Changing a nanobody against a Rieske protein

An aspartate sat on a loop of our target, a Rieske (2Fe-2S) protein from Rhodobacterales, placing a negative charge beside a helical surface rich in alanine and leucine. Against this site we had a nanobody, which a script altered one residue at a time, comparing each candidate with the best design so far, the incumbent. Every structure and every effect of a change came from computational prediction, and nothing was measured.

The target sequence was: MTPCPVALSRDLPPGGVKRVFARGRELALWRGASGQVAAWDNRCPHRGMRLSHGFVRGDRLACLYHGWQYGTDGTCAHIPAHPELCPPATIRATGCDAAEAGGVIWVAPEGYAAPPELPRGLVALRSLTFRCDAARLARICGLEAAPVLYLPDHPSLVILPNPLPGGQVEAHVLTAPLPAADRVAAVHLTEALRRAAEAEETA

The starting nanobody was: DVQLVESGGGLVQPGGSLRLSCAASESIKNIIIMAWYRQGPGEQRELVAVIIKERFKYYADSVKGRFTISRDNAKNMVYLLMSNLRPEDTAVYYCNRHLSGPWGQGTQVTVSS

Structure prediction before any mutation:
């Protein structure tokens, strides 16, 4: 299966953490100071607190509740209440394979899958959420549902849909390099597409 | 590729109206998104209006309430009805289905008292 596009790479800087979804699986997506990305089940192994509410310290993600720290391999590295303890290897965050390609972070919840090949030189434009499903998003663009939407009327735009819970879809939009004014126009076009897709009478 | 030719521009006084036309060389029935852009003197090109299919319309804030985009698929035409024109609407207006071109010659609109 094609991996899920869960974020634009620029929107997850070193030290960043955010909640994402990949085929209904809720994940904490985070980037360590070294630049490595991890996508873990959004549940702390200790007490089930959402890891996406935590914070990054170097190449560790700290859970907000009790401050347990997990290295990029998922192993627990530090328990603040017991700093002398060497935590057992069985205490670990679990998750999905994540990869970066084409300025996008991809997650493979069902095991390894290569990201789709995108045109070279694409530049991130924006991410936005549509209050419609992926099929309706594709239809408003004049397309059938697909992992990568190449707009026939605007070939400099590429849309990567990622379905969310509740019948919504998050779209990550990239463009060919465009002059600043044309990038502004592209943003307005994506807003027009969102309004059209969300309208009750759109096709 | 479909060729698009803009027309209907001219000189008009503030408060006046114009209707711009965009004639397509082939059927536009299957073109989902059509748009009008403009470029004023010394300015960058900006999106003015978008029509998606036959009825969803989106406008730049600067023209909302004054301009109306429409299309007639039977005649292969896209229109921009401009009313209550202001000097700042002075620009070359372009019809396009593509963000990056190719751009046509456009049609000059000049609003001057």

Numbering ran sequentially along each chain, with no antibody scheme, so the binder ended at 113 and every higher number belonged to the target. At the start, the binder's CDR1 and CDR3 loops met the target loop carrying that aspartate, Asp153, while CDR2 and part of the framework lay along the helix that included Ala181 through Glu200.

1. We began in CDR3 with His98→Ile, and when this change was made, predicted binding to the target went down sharply. The histidine had rested against the target's Pro155. With isoleucine, the binder could not be placed reliably on the target, so there were no new contacts to inspect. A branched hydrocarbon may have been a poor substitute for a flat, polar ring beside this loop. The starting design remained the incumbent.

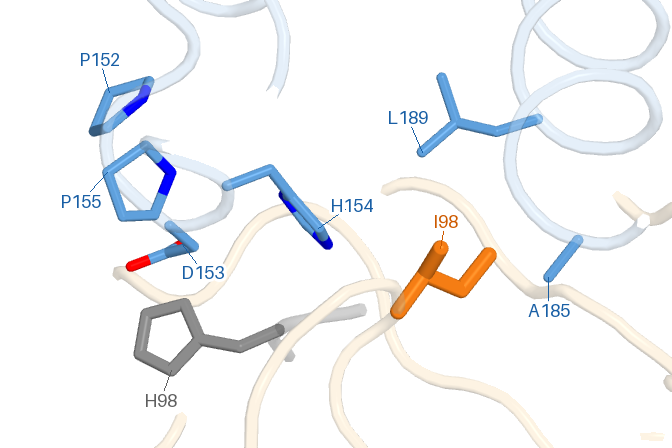
His98→Ile is shown with the old side chain in gray, the new one in orange and target residues, including Asp153, His154 and Pro155, in blue. Throughout, dashed lines are the polar contacts of just the one model drawn; the discussion ignores those that don't recur across predictions.

2. The interaction made by the Leu99→Gly candidate was predicted to lose much of the incumbent's strength. This CDR3 leucine had reached the target's His154, Leu157 and Ala186, joining loop, strand and helix. With glycine, no convincing arrangement of the complex emerged. Removing the side chain probably left a nonpolar patch uncovered, and may also have made CDR3 more flexible. Leucine stayed.

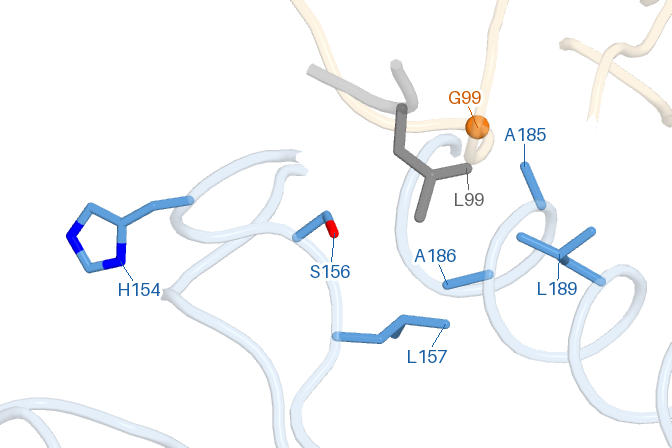
Leu99→Gly is shown among the target's His154, Leu157, Ala186 and Leu189.

3. Lys57→Ala, in CDR2, was evaluated for its effect on binding, and the prediction was favorable. Neither lysine nor alanine kept a consistent contact with the target. The visible difference lay in CDR3, where the binder's His98 left the target's Pro155 and formed a hydrogen bond to the backbone of Asp153. That bond may have helped, although the contacts did not reveal how shortening a side chain in another loop brought it about. This candidate became the incumbent, and Ala57 was carried forward.

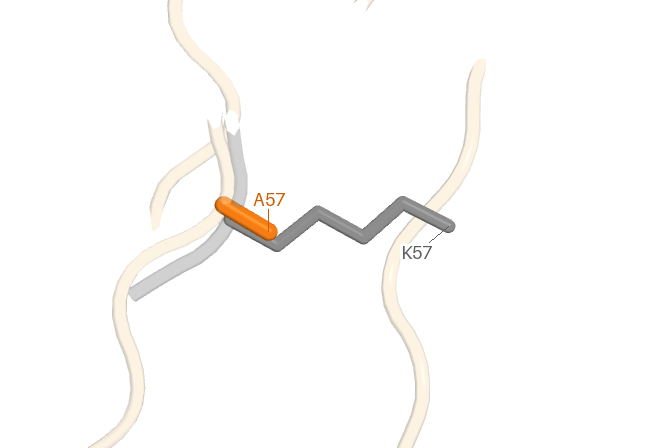
Lys57→Ala is shown with no target residue near enough to be drawn.

4. With Tyr58→Asp, also in CDR2, the modelled binder appeared to hold the target less tightly. Tyrosine had lain along the target helix against His188, Glu191, Ala192 and Arg195, with a hydrogen bond to His188. Aspartate kept the Ala192 contact and made a salt bridge to Arg195, and the binder's Lys64 no longer sat close to that arginine's like charge. The charge pairing looked attractive, but it apparently could not repay the loss of a broad ring and its hydrogen bond. The change was dropped.

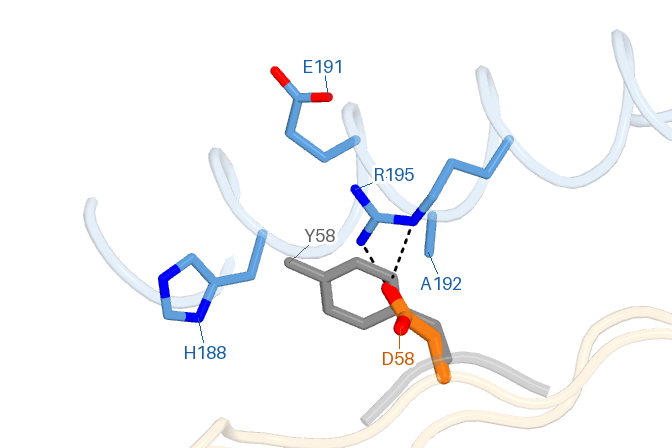
Tyr58→Asp is shown against the target's His188, Glu191, Ala192 and Arg195.

5. When Phe56→Val was applied in CDR2, binding was predicted to weaken greatly. The phenylalanine had covered the target's Ala196 and Ala199, whose small side chains left room for a ring to lie against the helix. Valine made no lasting contact, presumably because it was too short. The binder's Ala57 now touched Ala192, but its Ile31 lost Asp153, its Ile32 lost Cys141, and its Lys53 lost a hydrogen bond to the backbone of Arg139. The incumbent stood.

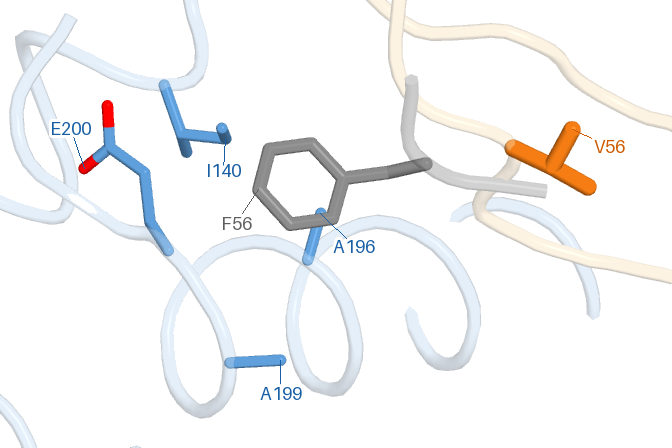
Phe56→Val is shown beside the target's Ile140, Ala196, Ala199 and Glu200.

6. When Arg97→His was made in CDR3, predicted binding went up. Arginine had lain against the target's Asp153, formed a salt bridge with it, and made a backbone hydrogen bond to His154. Histidine kept the packing and the backbone bond but gave up the salt bridge, and the binder's Ile32 lost its backbone hydrogen bond to Asp153. The contacts therefore did not explain the gain. One possibility was that a compact ring fitted here at less cost than a long, flexible, charged chain. The new incumbent carried both Ala57 and His97.

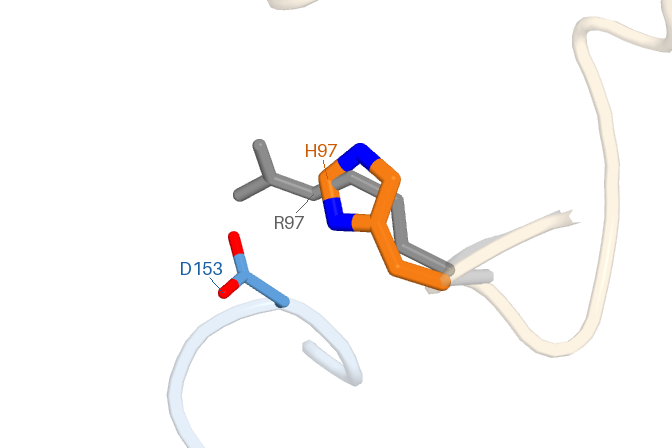
Arg97→His is shown next to the target's Asp153.

7. Phe56→Val came up again, now alongside His97, and the computed interaction lost a great deal of strength against the incumbent. Here the ring had touched the target's Ile140, Ala196, Ala199 and Glu200, and valine held none of them. Elsewhere, the binder gained hydrogen bonds involving backbone, from Ile32 to Asp153 and from Arg55 to Ala199, and its Ala57 met Ala192. However, its Tyr58 lost Glu191 and Arg195, and its Ile32 lost Cys141. The scattered gains seemed unable to replace the ring, and Phe56 was retained.

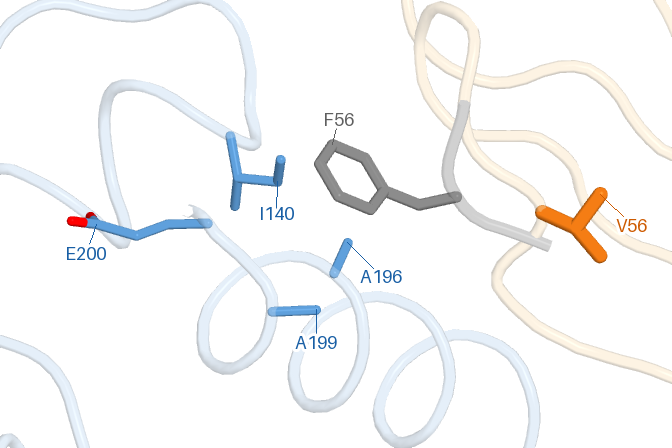
Phe56→Val is shown with the target's Ile140, Ala196, Ala199 and Glu200 around it.

8. Leu99→Phe was evaluated next, and its predicted effect on binding was neutral. In the incumbent, this CDR3 leucine sat among the target's Leu157, Ala185, Ala186 and Leu189. Phenylalanine kept those neighbors and also reached His154, Leu178 and Asp182, while the binder's Ile33 lost touch with His154. The pocket seemed to accept a larger nonpolar side chain without rewarding the extra contact. The incumbent kept its leucine.

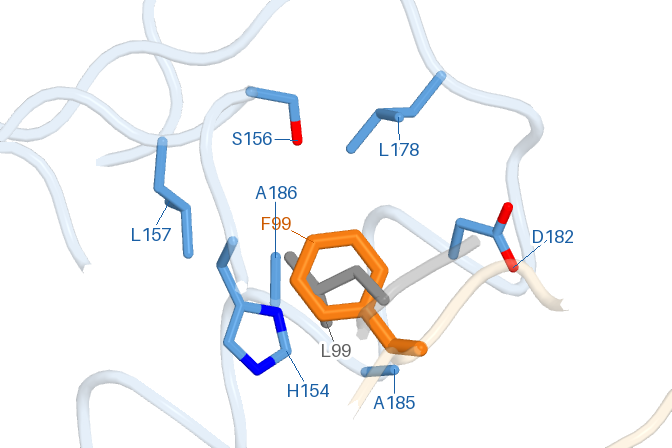
Leu99→Phe is shown among the target's His154, Leu157, Leu178, Asp182, Ala185 and Ala186.

9. With Ile32→Leu in CDR1, the binder was predicted to hold the target about as tightly as before. Isoleucine had touched the target's Cys141 and Gly142, where a helix gave way to a loop. Leucine touched only Cys141, and the binder's framework residue Leu47 lost contact with His188. The two side chains, alike in size and oiliness, differed mainly in branching, which apparently mattered little here. The change was not adopted.

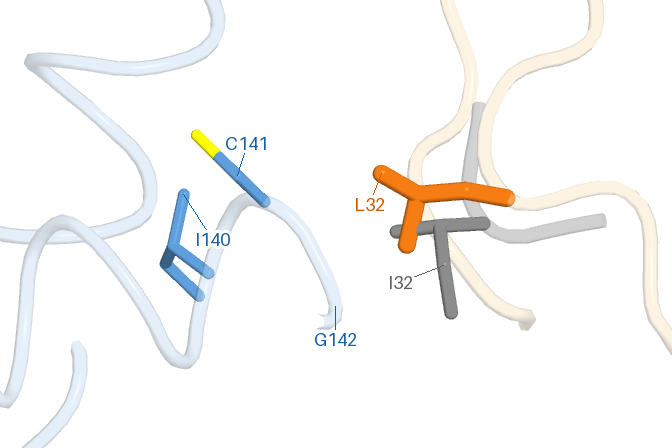
Ile32→Leu is shown beside the target's Ile140, Cys141 and Gly142.

10. When Ser100→Ala was applied in CDR3, binding was expected to persist essentially unchanged. Serine had only grazed the target's Leu178 and Asp182, and alanine did the same. The change removed a hydroxyl group that had made no hydrogen bond to the target, so there was probably little at stake at this edge of the interface. The incumbent stayed as it was.

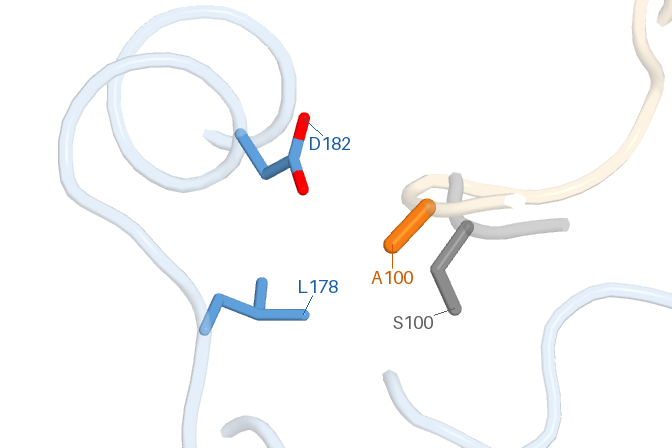
Ser100→Ala is shown near the target's Leu178 and Asp182.

11. Once Tyr58→Leu was made in CDR2, computed binding went down steeply. Leucine still met the target's Ala192 and Arg195, but it lost tyrosine's contacts with His188 and Glu191, including the hydrogen bond to the histidine. The binder's Ile33 gained Leu193, and its framework Arg45 formed a salt bridge with Asp182, without making up the difference. Nonpolar character alone seemed insufficient on this stretch of helix, with its polar and charged side chains. Tyrosine stayed.

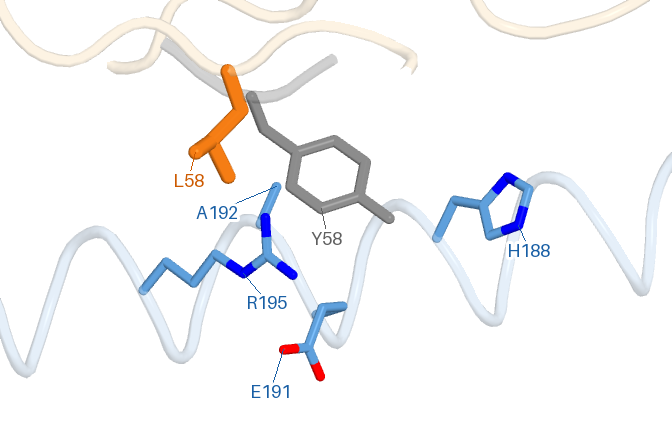
Tyr58→Leu is shown facing the target's His188, Glu191, Ala192 and Arg195.

12. The modelled interaction of the Asn30→Gly candidate kept roughly the strength of the incumbent's. This CDR1 asparagine had no consistent partner on the target, and glycine merely brushed Asp153. Glycine had been very costly at binder position 99, but here it removed a side chain that lay outside the contact surface, which probably explained the tolerance. The change was not carried forward.

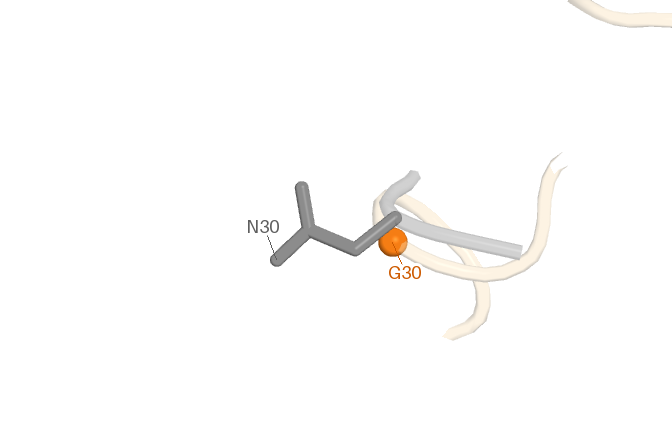
Asn30→Gly is shown without target residues, as none lay close enough to draw.

13. Tyr58→Ile was evaluated for its effect on binding, and the prediction was strongly unfavorable. Like leucine, isoleucine retained the target's Ala192 and Arg195 while missing His188 and Glu191, and this time the binder's Ile32 also lost Cys141. Aspartate, leucine and isoleucine had now all failed to reach His188, suggesting that tyrosine's span mattered. Each had removed the ring and the hydroxyl together, so we could not separate their contributions. The incumbent held.

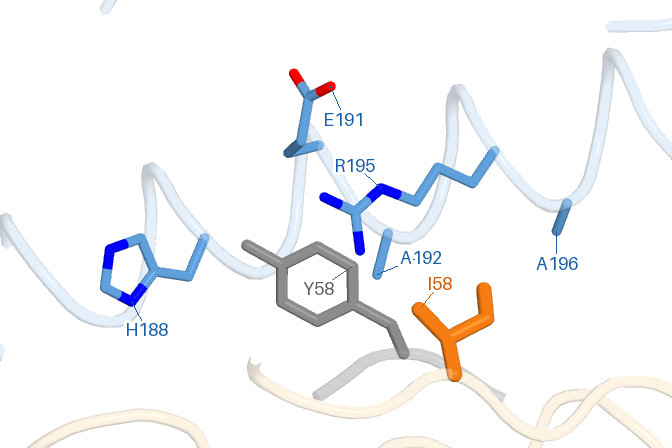
Tyr58→Ile is shown along the target's His188, Glu191, Ala192, Arg195 and Ala196.

14. With Leu99→Arg in CDR3, the binder was predicted to bind far less tightly. Leucine had nestled among the target's Leu157, Ala185, Ala186 and Leu189, all nonpolar, whereas the arginine candidate found no dependable position on the target. A likely reason was the cost of taking a charged group out of water and into an oily pocket. Together with glycine and phenylalanine, this pointed to a need for nonpolar bulk. The change was discarded.

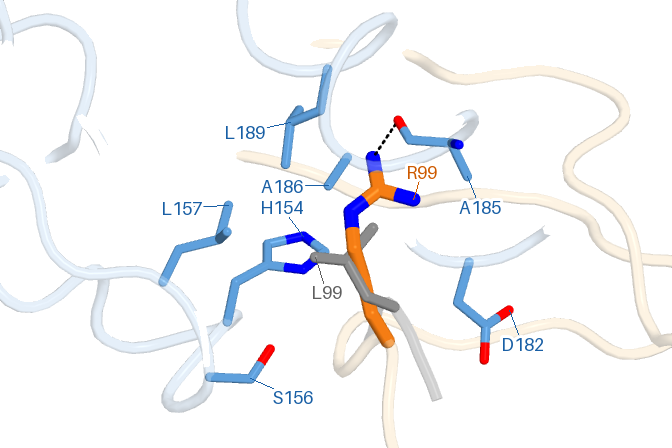
Leu99→Arg is shown among the target's Leu157, Asp182, Ala185, Ala186 and Leu189.

15. When Phe56→Thr was applied in CDR2, the binder's grip was expected to weaken severely. Threonine kept the target's Ala196 but lost Ile140, Ala199 and Glu200. The binder gained a backbone hydrogen bond from Ile32 to Asp153 and a salt bridge from Arg45 to Asp182, while its His97 came away from Asp153. Threonine resembled valine in shape and fared similarly despite its hydroxyl, so the missing ring seemed the common cause. Phenylalanine remained.

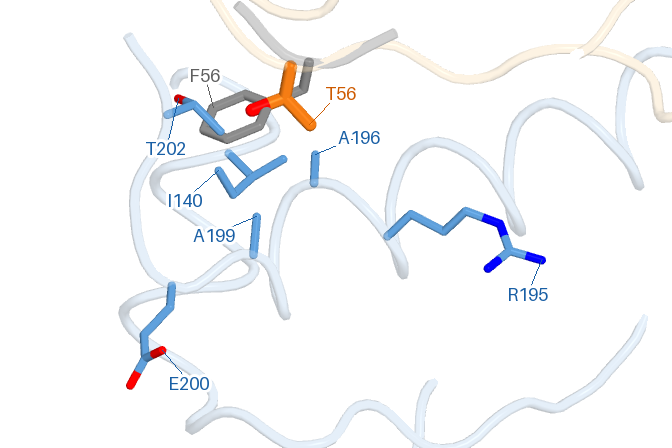
Phe56→Thr is shown near the target's Ile140, Ala196, Ala199 and Glu200.

16. When Ile33→Tyr was made in CDR1, predicted binding went down. Isoleucine had rested on the target's His154 and Leu189, and tyrosine kept both while adding Leu151 and Asp153. Meanwhile the binder's His97 lost both its contact with Asp153 and its backbone hydrogen bond to His154. The larger side chain may have won its new contacts by crowding CDR3 away from the target loop. The incumbent kept isoleucine.

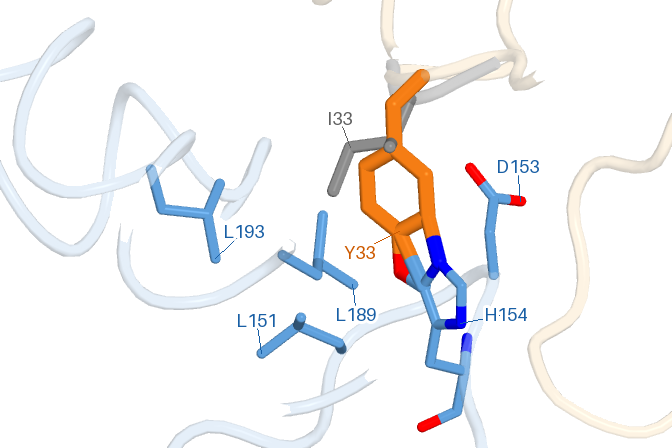
Ile33→Tyr is shown with the target's Leu151, Asp153, His154, Leu189 and Leu193.

17. The interaction made by the His98→Phe candidate was computed to lose strength against the incumbent. This CDR3 histidine had made a hydrogen bond to the backbone of the target's Asp153. Phenylalanine, whose ring had no polar atom to offer, settled instead against Leu151, His154, Leu157 and Leu189. The binder also lost the contacts of Ile33 with His154, Leu47 with His188, and Val50 with Ala192. As with isoleucine at this position, a nonpolar side chain seemed a poor exchange for the polar ring. The change was left out.

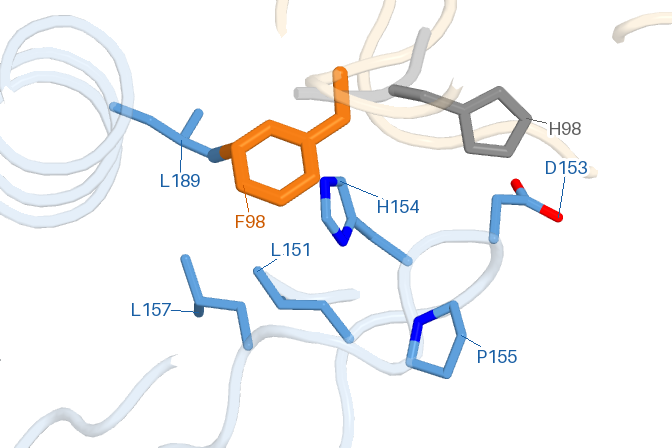
His98→Phe is shown among the target's Leu151, Asp153, His154, Leu157 and Leu189.

The best design overall was candidate 6, which carried Lys57→Ala and Arg97→His. It was predicted to bind far better than the starting nanobody, although confidence in its modelled interface was only moderate, and whether it really bound remained unknown.

Its sequence was: DVQLVESGGGLVQPGGSLRLSCAASESIKNIIIMAWYRQGPGEQRELVAVIIKERFAYYADSVKGRFTISRDNAKNMVYLLMSNLRPEDTAVYYCNHHLSGPWGQGTQVTVSS

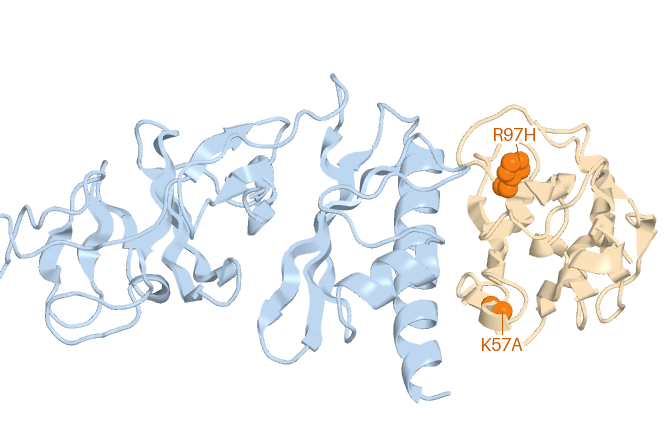
The whole final complex is shown with the target in pale blue, the binder in pale orange, and the side chains from Lys57→Ala and Arg97→His as orange spheres.

So what did this target want from a binder? The predictions favored three anchors along the target helix. Binder position 56 called for a large ring over Ile140, Ala196 and Ala199. Position 58 did best with tyrosine, lying across Ala192 and Arg195 and hydrogen bonding to His188. Position 99 needed nonpolar bulk, leucine or phenylalanine, in the pocket formed by Leu157, Ala185, Ala186 and Leu189.

At the target's Asp153 loop, the predictions favored histidine over arginine at binder position 97, histidine over the nonpolar replacements at 98, and isoleucine over tyrosine at 33. They also preferred alanine to lysine at 57, which made no direct contact, and were indifferent to the changes tried at 30, 32 and 100.

They argued against shrinking the aromatic residues at binder positions 56 and 58, against emptying the pocket at 99 or putting a positive charge into it, and against buying extra packing at 33 or 98 at the expense of hydrogen bonds to the target loop.